# Binding the β-sheet edge of a Levilactobacillus zinc-dependent protease

The edge of a β-sheet poses a particular chemical problem. Its backbone amides and carbonyls offer hydrogen bonds that almost any strand could make, so recognition must also draw on the surrounding side chains, here a mixture of aromatic, aliphatic and charged groups. The target is a zinc-dependent protease from Levilactobacillus, possibly a single domain of it, and the binder is a miniprotein of 71 residues. All structures and effects on binding described here come from computation, and none has been measured.

Target sequence: MIIITASLVISLGASLTTTAQAKTYKTPSWGHWDSRTVTYSMSGSSKSYKKSWKTAIKRWNKTKIVHLKAAKAGHKADIALQSSAKLDTDGEKLYTGFTNYSFYRHTSALSEIVSAKSTLNRDLLTDYHYTKKQRANVATHELGHALGLSHSKDKKSVMYAKNRYKTIDHQDKKALTKAYANV

Starting binder: EEEDDDELEDFEFVVSKKGKPLKVFKGKLSKKIIEKYKKEIKELAGDDPEEYEMIIWAFNIVVDKVKKKKQ

Predicted starting complex, target first:
Amino acid sequence: MIIITASLVISLGASLTTTAQAKTYKTPSWGHWDSRTVTYSMSGSSKSYKKSWKTAIKRWNKTKIVHLKAAKAGHKADIALQSSAKLDTDGEKLYTGFTNYSFYRHTSALSEIVSAKSTLNRDLLTDYHYTKKQRANVATHELGHALGLSHSKDKKSVMYAKNRYKTIDHQDKKALTKAYANV
Amino acid sequence: EEEDDDELEDFEFVVSKKGKPLKVFKGKLSKKIIEKYKKEIKELAGDDPEEYEMIIWAFNIVVDKVKKKKQ
């Protein structure tokens, strides 16, 4: 089973090996919201998985770089946080969590996130015996994508592609600071 | 025609799924292009009305941002 999370900022297309070497030890960023305050909705998530999302929200809010808050009733949220029982059969790959997003770029500006939906796969998390702590770690990883972070090659990072065990590391916090430096 | 003339494009709106760009919408903003892309977004979403609503809402945000920048 391979956990692959969505990121447009994966530097696999870089033509220079020295550039790739410099990025292997840091969490990359691909984008940012146009505000440090970002709203969410958990209406698409079952009760037990709302706990996983709440833990992830608290973890990212503790960085004090972004402020995640619930969307007001009747307003669309920036990030939809959901859980789903459906298996993803695209390319025979199975994901315990994934994030879909859209972004905007005008001229040479950095990627600006305009929508995100992060999903936890209930059946896979159950079938592969993820603990409540590990489910929260997957949720933290997916919310990192929704905030503009890419996969890290460092196994200590919450943004490591196969992460099941880790929470936010100092490199993840630095990446978020950098992504939101001019927001 | 080529991407190295980035200043000729009004916008680039990208829909990504699971780390892969699924569809890229770019060009100069016009009424004709907006309606064309709304049809393409409906085709992209297929039979999933929640997916359609998410993408069209985001696209409308981008359209509004591009209009404000041109004022």

At the start, the binder's first strand pairs with the target strand running through Tyr101, Phe103 and Arg105. Its second helix lies across target Tyr104, Val114 and Lys117. Each round makes replacements in the binder and compares the result with the baseline, the best design so far.

## The paired strand and the helix beside it

Round 1 changes Ser16 to Met and Glu51 to Phe, and the design ranks better. Strand residue 16 keeps its backbone pairing and side-chain contact with target Tyr101, while the longer, nonpolar Met also reaches target Phe103. In the helix, Phe51 gives up the salt bridge to target Lys117 and finds no steady partner, but binder Glu50 takes over that bridge. Covering more aromatic surface plausibly helps, although the replacements cannot be credited separately. Both enter the baseline.

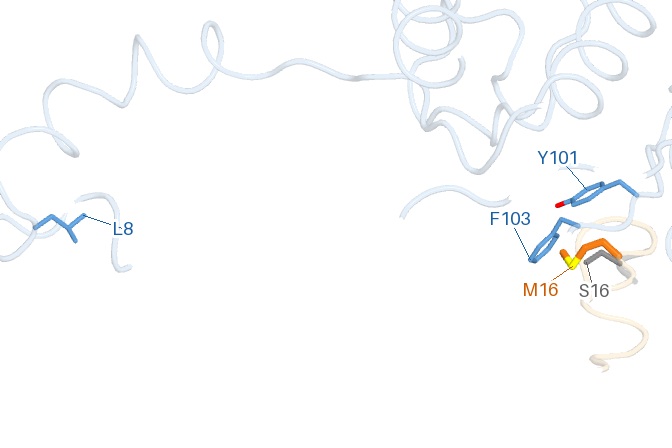
Ser16 to Met near target Tyr101 and Phe103, with the old side chain in gray, the new one in orange and target residues in blue. These views use one predicted model apiece and draw its polar contacts as dashes; some don't hold up in repeat predictions, and the text doesn't count them.

In round 2, Val14 to Met is disfavored by the calculation. Either residue pairs through its backbone with target Phe103 and rests against the ring, but the side-chain contact of binder Glu12 with target Arg105 is lost. The contacts at position 14 do not explain the decline. One possibility is that β-branched Val holds the strand's shape better than flexible Met. Val14 stays.

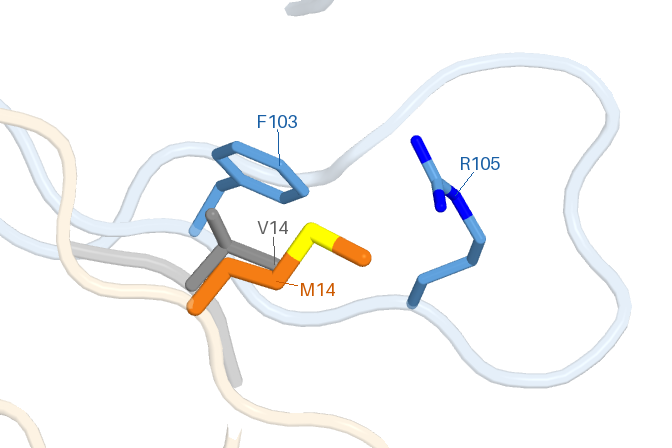
Val14 to Met, with target Phe103 and Arg105.

Round 3 combines Ala58 to Gly with Lys69 to Ile and ranks far better. Ala58 sits against target Val114, whereas Gly only grazes it and the nearby Ser102 and Ser115. Ile69 stays against target His106, without the hydrogen bond Lys makes. Elsewhere on the helix, Phe51 now meets target Asn100, and Met54 gains a hydrogen bond involving the backbone with target Ser115. Gly usually costs helix stability, but losing a methyl group here may let the helix settle closer. Ile69 may contribute too, and both are carried forward.

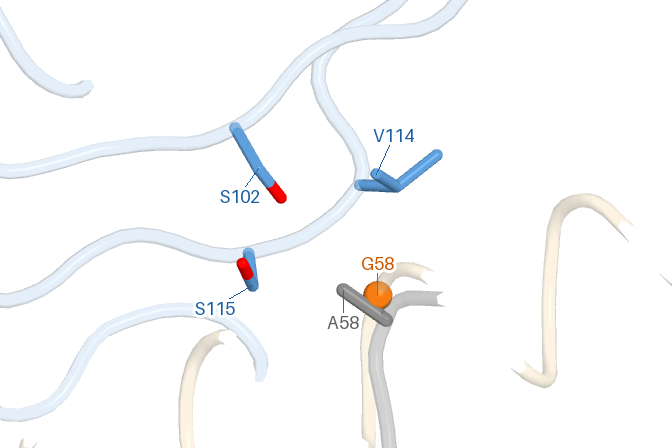
Ala58 to Gly, with target Ser102, Val114 and Ser115.

Round 4, Lys17 to Met with Val66 to Leu, leaves the ranking about the same. Met17 lies against target Asn100 just as Lys does, suggesting that a hydrocarbon stem suffices for this contact. Helix position 66 trades target Tyr104 for His106, to which binder Glu9 also forms a hydrogen bond. Binder Phe11 and Glu12, however, no longer nestle against target Tyr104 and Arg105, respectively. Gains and losses may cancel, and the baseline is kept.

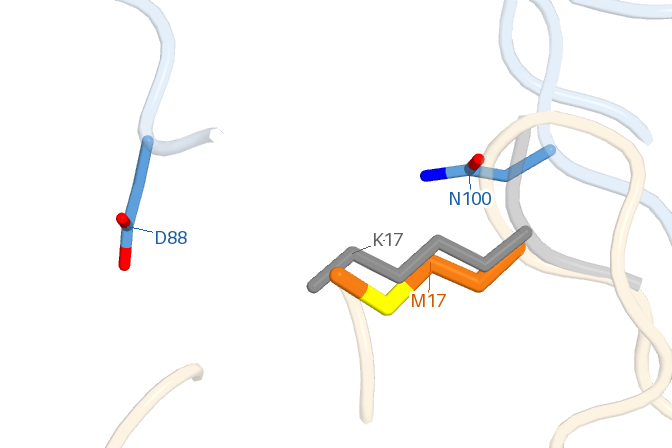
Lys17 to Met, with target Asp88 and Asn100.

With Val14 to Gln and Glu50 to Leu, round 5 ranks worse. Gln14 preserves the contacts with target Phe103, and helix position 50 only brushes target Gln82 and Lys117 before and after. Even a new salt bridge from binder Glu53 to target Lys76 brings no net benefit. Gln, like Met, is flexible and unbranched at the β-carbon, which fits the strand-shape explanation, but the lost charge at 50 could also matter. Neither is kept.

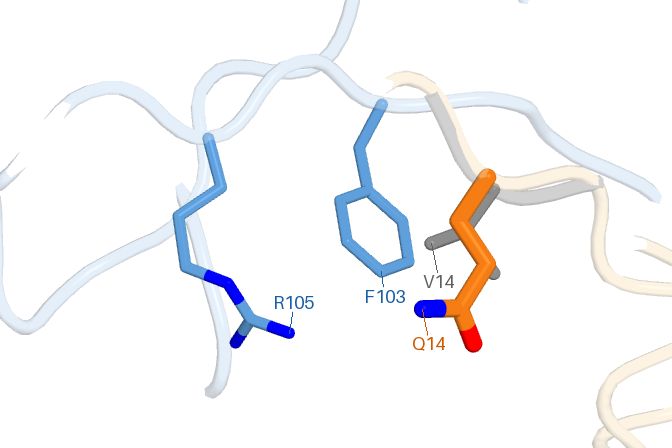
Val14 to Gln, with target Phe103 and Arg105.

## Charged and aromatic side chains along the interface

Round 6 makes Asp10 to Ser and Lys65 to Trp, and the calculation strongly disfavors the pair. Loop position 10 is marginal with either residue. Helix residue Lys65, by contrast, lays its stem against target Tyr104 and forms salt bridges with target Asp34 and Glu112. Neutral Trp loses the bridges and scarcely reaches Tyr104, which binder Val66 also leaves. Removing a positive charge from this acidic patch is the likelier cause, and the baseline stands.

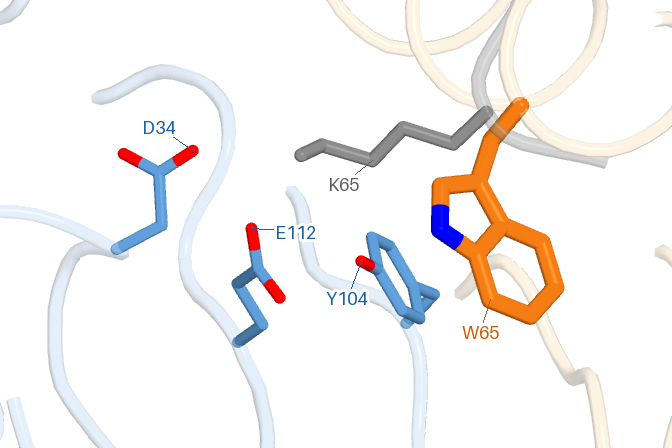
Lys65 to Trp, with target Asp34, Tyr104 and Glu112.

Phe13 to Glu and Phe51 to Leu, in round 7, rank far worse and are discarded. The calculation finds no reliable placement for the binder, so only the old contacts can be read. Phe13 extends from the strand onto target Ser102 and Val114, and Phe51 touches target Asn100. A carboxylate in the sheltered space of Phe13 would probably pay heavily for shedding water, though Leu51 may share responsibility.

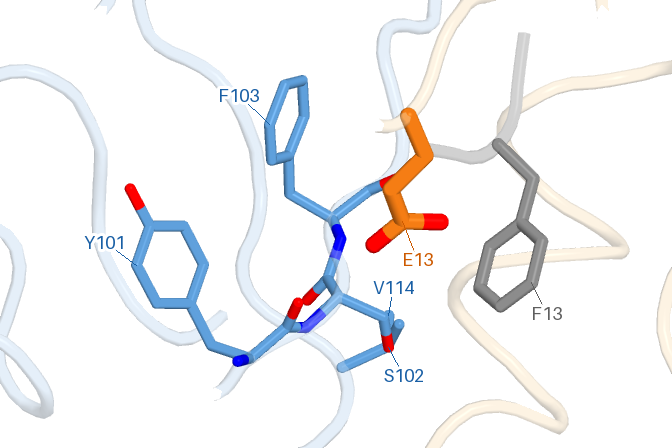
Phe13 to Glu, laid onto the baseline pose, with target Ser102, Phe103 and Val114.

In round 8, Lys18 to Arg together with Ile69 to Leu makes no real difference. In the loop after the strand, Arg18 keeps the salt bridge to target Asp88, the contacts with target Tyr95 and Phe98, and the backbone hydrogen bond to target Asn100. It drops a hydrogen bond to the Asp88 backbone. Leu69 meets target His106 as Ile does, and binder Glu9 joins it there. Both replacements conserve the chemistry, and neither is adopted.

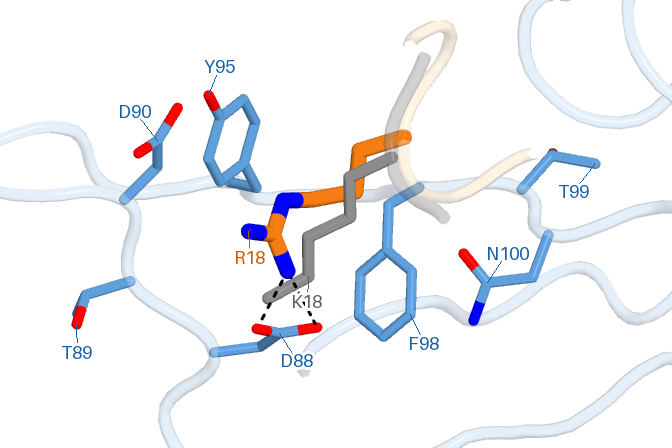
Lys18 to Arg, with target Asp88, Tyr95, Phe98 and Asn100.

Round 9 brings Phe13 to Gln and Lys17 to Pro, which are heavily disfavored. No trustworthy complex emerges, and the baseline remains. Gln is uncharged, but it still substitutes a polar group for the ring against target Ser102 and Val114. Pro17, at the position facing target Asn100, removes a backbone NH and could distort the strand. Either change might account for the result.

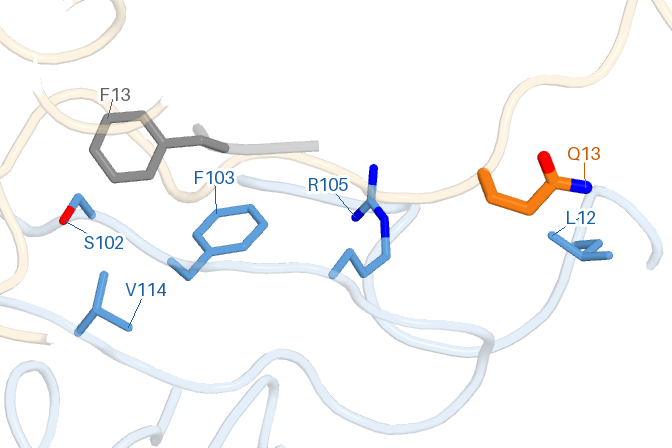
Phe13 to Gln, laid onto the baseline pose, with target Ser102, Phe103 and Val114.

The replacements of round 10 are Asp10 to Gln and Lys18 to Glu, and the ranking worsens. Position 10 again makes only glancing contact. Glu18 still touches target Phe98 and keeps its backbone hydrogen bond to target Asn100, but loses target Asp88 and Tyr95. Since Arg is tolerated here, the probable cause is a negative charge placed beside the Asp88 carboxylate. The variant is set aside.

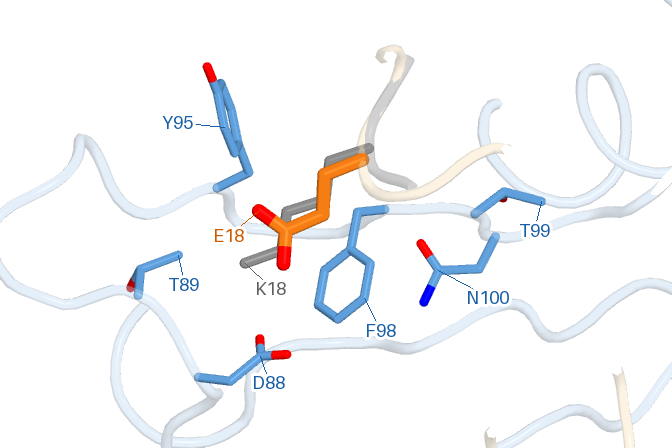
Lys18 to Glu, with target Asp88, Tyr95, Phe98 and Asn100.

## The helix face and its neighboring strand

Round 11 tests Glu53 to Ser alone, and it ranks about level with the baseline. Glu53 only skims target Lys76, while Ser forms a hydrogen bond to it. A polar contact at the rim competes with water, which may be why this one adds nothing evident. Glu53 is retained.

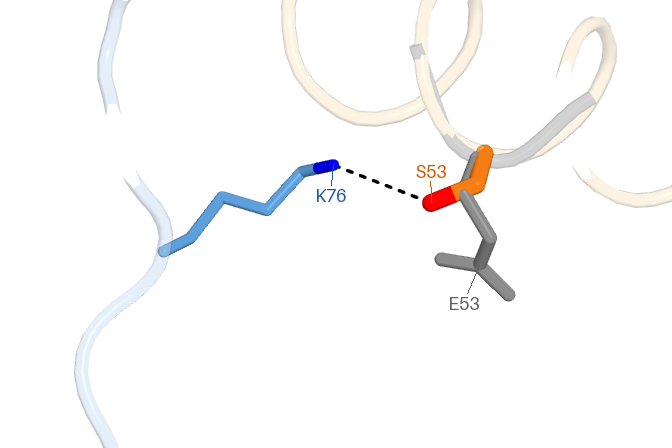
Glu53 to Ser, with target Lys76.

In round 12, Phe51 to Ser and Gly58 to Trp rank far worse. The complex cannot be modelled reliably. Gly58 faces target Ser102, Val114 and Ser115, and its light contact probably reflects the absence of a side chain more than spare room. An indole there could force the helix away, while Ser51 also removes the ring beside target Asn100. Both are dropped.

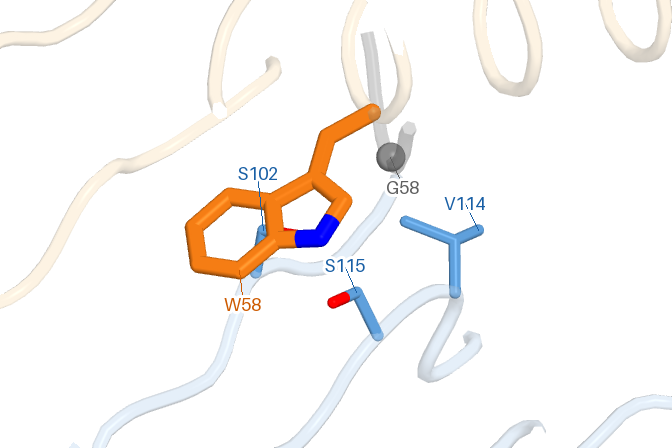
Gly58 to Trp, laid onto the baseline pose, with target Ser102, Val114 and Ser115.

Val14 to Tyr with Val62 to Trp, round 13, is neither favored nor disfavored. Tyr14 keeps the pairing with target Phe103 and reaches target Arg105, while binder Glu12 loses its salt bridge and side-chain contact there. Trp62 retains target Tyr104 but leaves Val114. Binder Lys65 also loses target Asp34, and binder Phe11 gains target His106. Like Val, Tyr is a good strand former, which may explain its tolerance, although Trp62 could mask a cost. The baseline is unchanged.

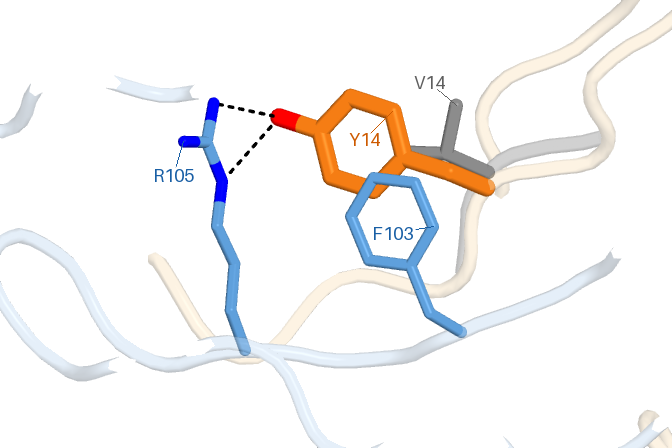
Val14 to Tyr, with target Phe103 and Arg105.

Round 14 pairs Met54 to Ser with Lys65 to His and ranks far worse, with no dependable binding arrangement. In the baseline, Met54 spans two target strands, touching Asn100, Tyr101, Ser115, Ala116 and Lys117. Ser is too short to fill that space. His is shorter than Lys and mostly neutral, so it is a poor partner for target Asp34 and Glu112. Either loss could be decisive, and neither replacement is kept.

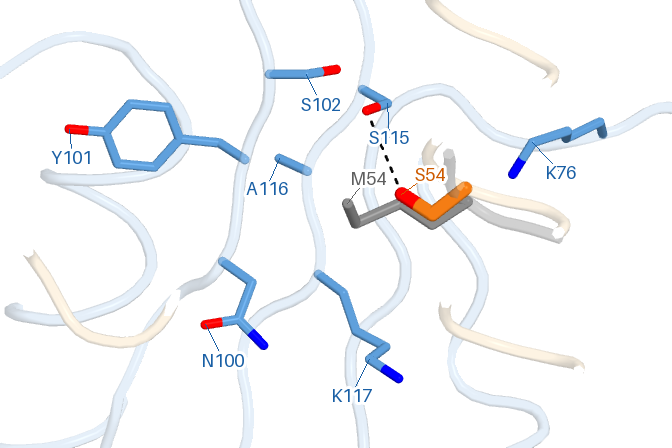
Met54 to Ser, laid onto the baseline pose, with target Asn100, Tyr101, Ser115, Ala116 and Lys117.

## The strand ends, the loops and the middle of the helix

The calculation strongly disfavors Met16 to Asn with Asp48 to Tyr in round 15. The binder's position becomes uncertain, and the baseline holds. Asn is short, polar and a weak strand former, so it is unlikely to cover target Tyr101 and Phe103 as Met does. Loop residue Asp48 only just reaches target Lys117, but exchanging its charge for a large ring may also hurt.

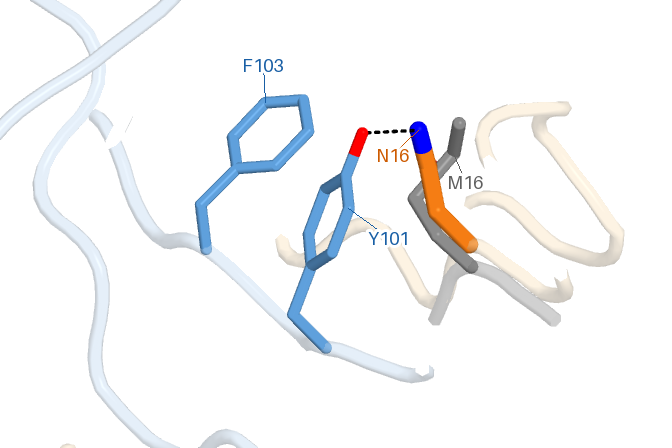
Met16 to Asn, laid onto the baseline pose, with target Tyr101 and Phe103.

Round 16 makes a single replacement, Phe11 to Pro, which is favored. Both residues rest against target Tyr104 from the loop just before the strand. The gains lie earlier in the chain: binder Glu7 meets target Thr107, and binder Leu8 touches target Arg105 and pairs through its backbone with target His106. Proline's restricted backbone probably steers this segment along the target, extending the interface. Pro11 joins the baseline.

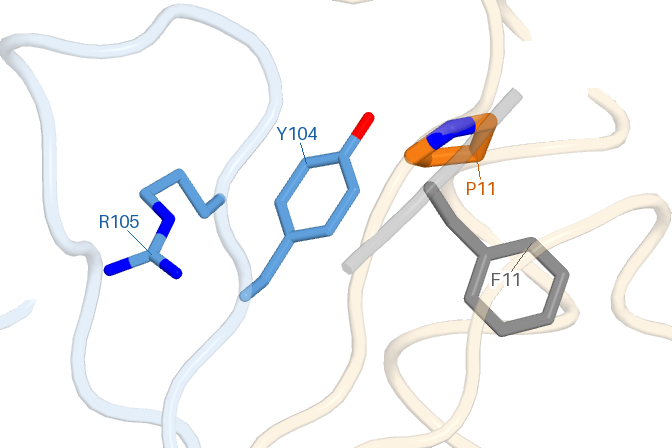
Phe11 to Pro, with target Tyr104 and Arg105.

After Glu7 to Tyr and Glu53 to His in round 17, the ranking is essentially unchanged. Tyr7 adds target His106 to the existing contact with Thr107, while His53 has no lasting partner in place of the faint contact with target Lys76. Both positions appear peripheral, and neither replacement is taken up.

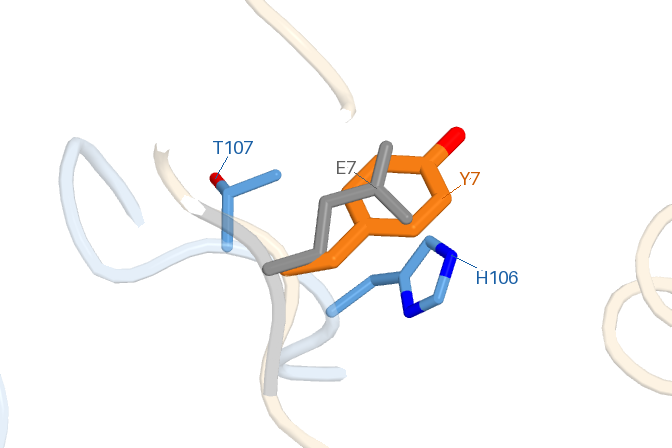
Glu7 to Tyr, with target His106 and Thr107.

Round 18, Gly58 to Leu with Ile61 to Tyr, ranks far worse and yields no credible complex. In the baseline, Ile61 lies against target Val114, a helical turn from Gly58. Enlarging both probably crowds the surface where the helix crosses the sheet. This agrees with the Trp58 result, although neither round isolates position 58. The baseline is retained.

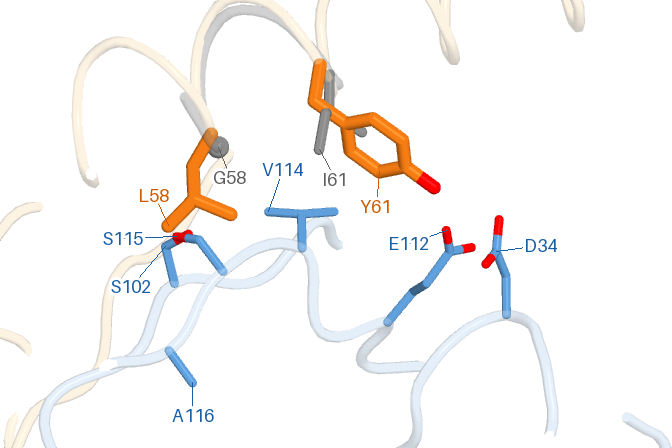
Gly58 to Leu and Ile61 to Tyr, laid onto the baseline pose, with target Ser102, Val114 and Ser115.

## What this target wants from a binder

The best design is that of round 16, which carries Pro11, Met16, Phe51, Gly58 and Ile69. It ranks far better than the start, and its interface is predicted with confidence.

Final binder: EEEDDDELEDPEFVVMKKGKPLKVFKGKLSKKIIEKYKKEIKELAGDDPEFYEMIIWGFNIVVDKVKKIKQ

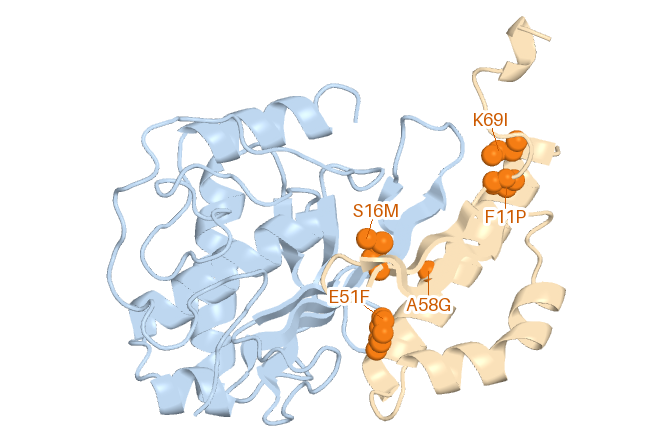
The final complex, with the target in pale blue, the binder in pale orange and side chains that differ from the start as orange spheres.

The predictions favor a strand whose positions 12, 14 and 16 pair with target Arg105, Phe103 and Tyr101. They favor a good strand former such as Val at 14, a long nonpolar side chain at 16, and Pro at 11 to guide the preceding loop along the target.

Across the sheet face, the favored design places Phe13, Ile61 and Val62 around target Val114, Met54 between the target strands, and Phe51 by target Asn100 and Lys117. Gly58 appears to allow close approach, and Ile or Leu at 69 suits target His106. On the flanks, the calculations favor positive charge: Lys or Arg at 18 for target Asp88, and Lys65 for target Asp34 and Glu112. Rim positions 7 and 53 appear permissive.

The predictions argue against flexible Met or Gln at 14, polar residues at 13, short polar residues at 16 or 54, bulk at 58, and losing the positive charge at 18 or 65. Apart from Met14, these warnings come from paired replacements, so each remains an inference about the individual position.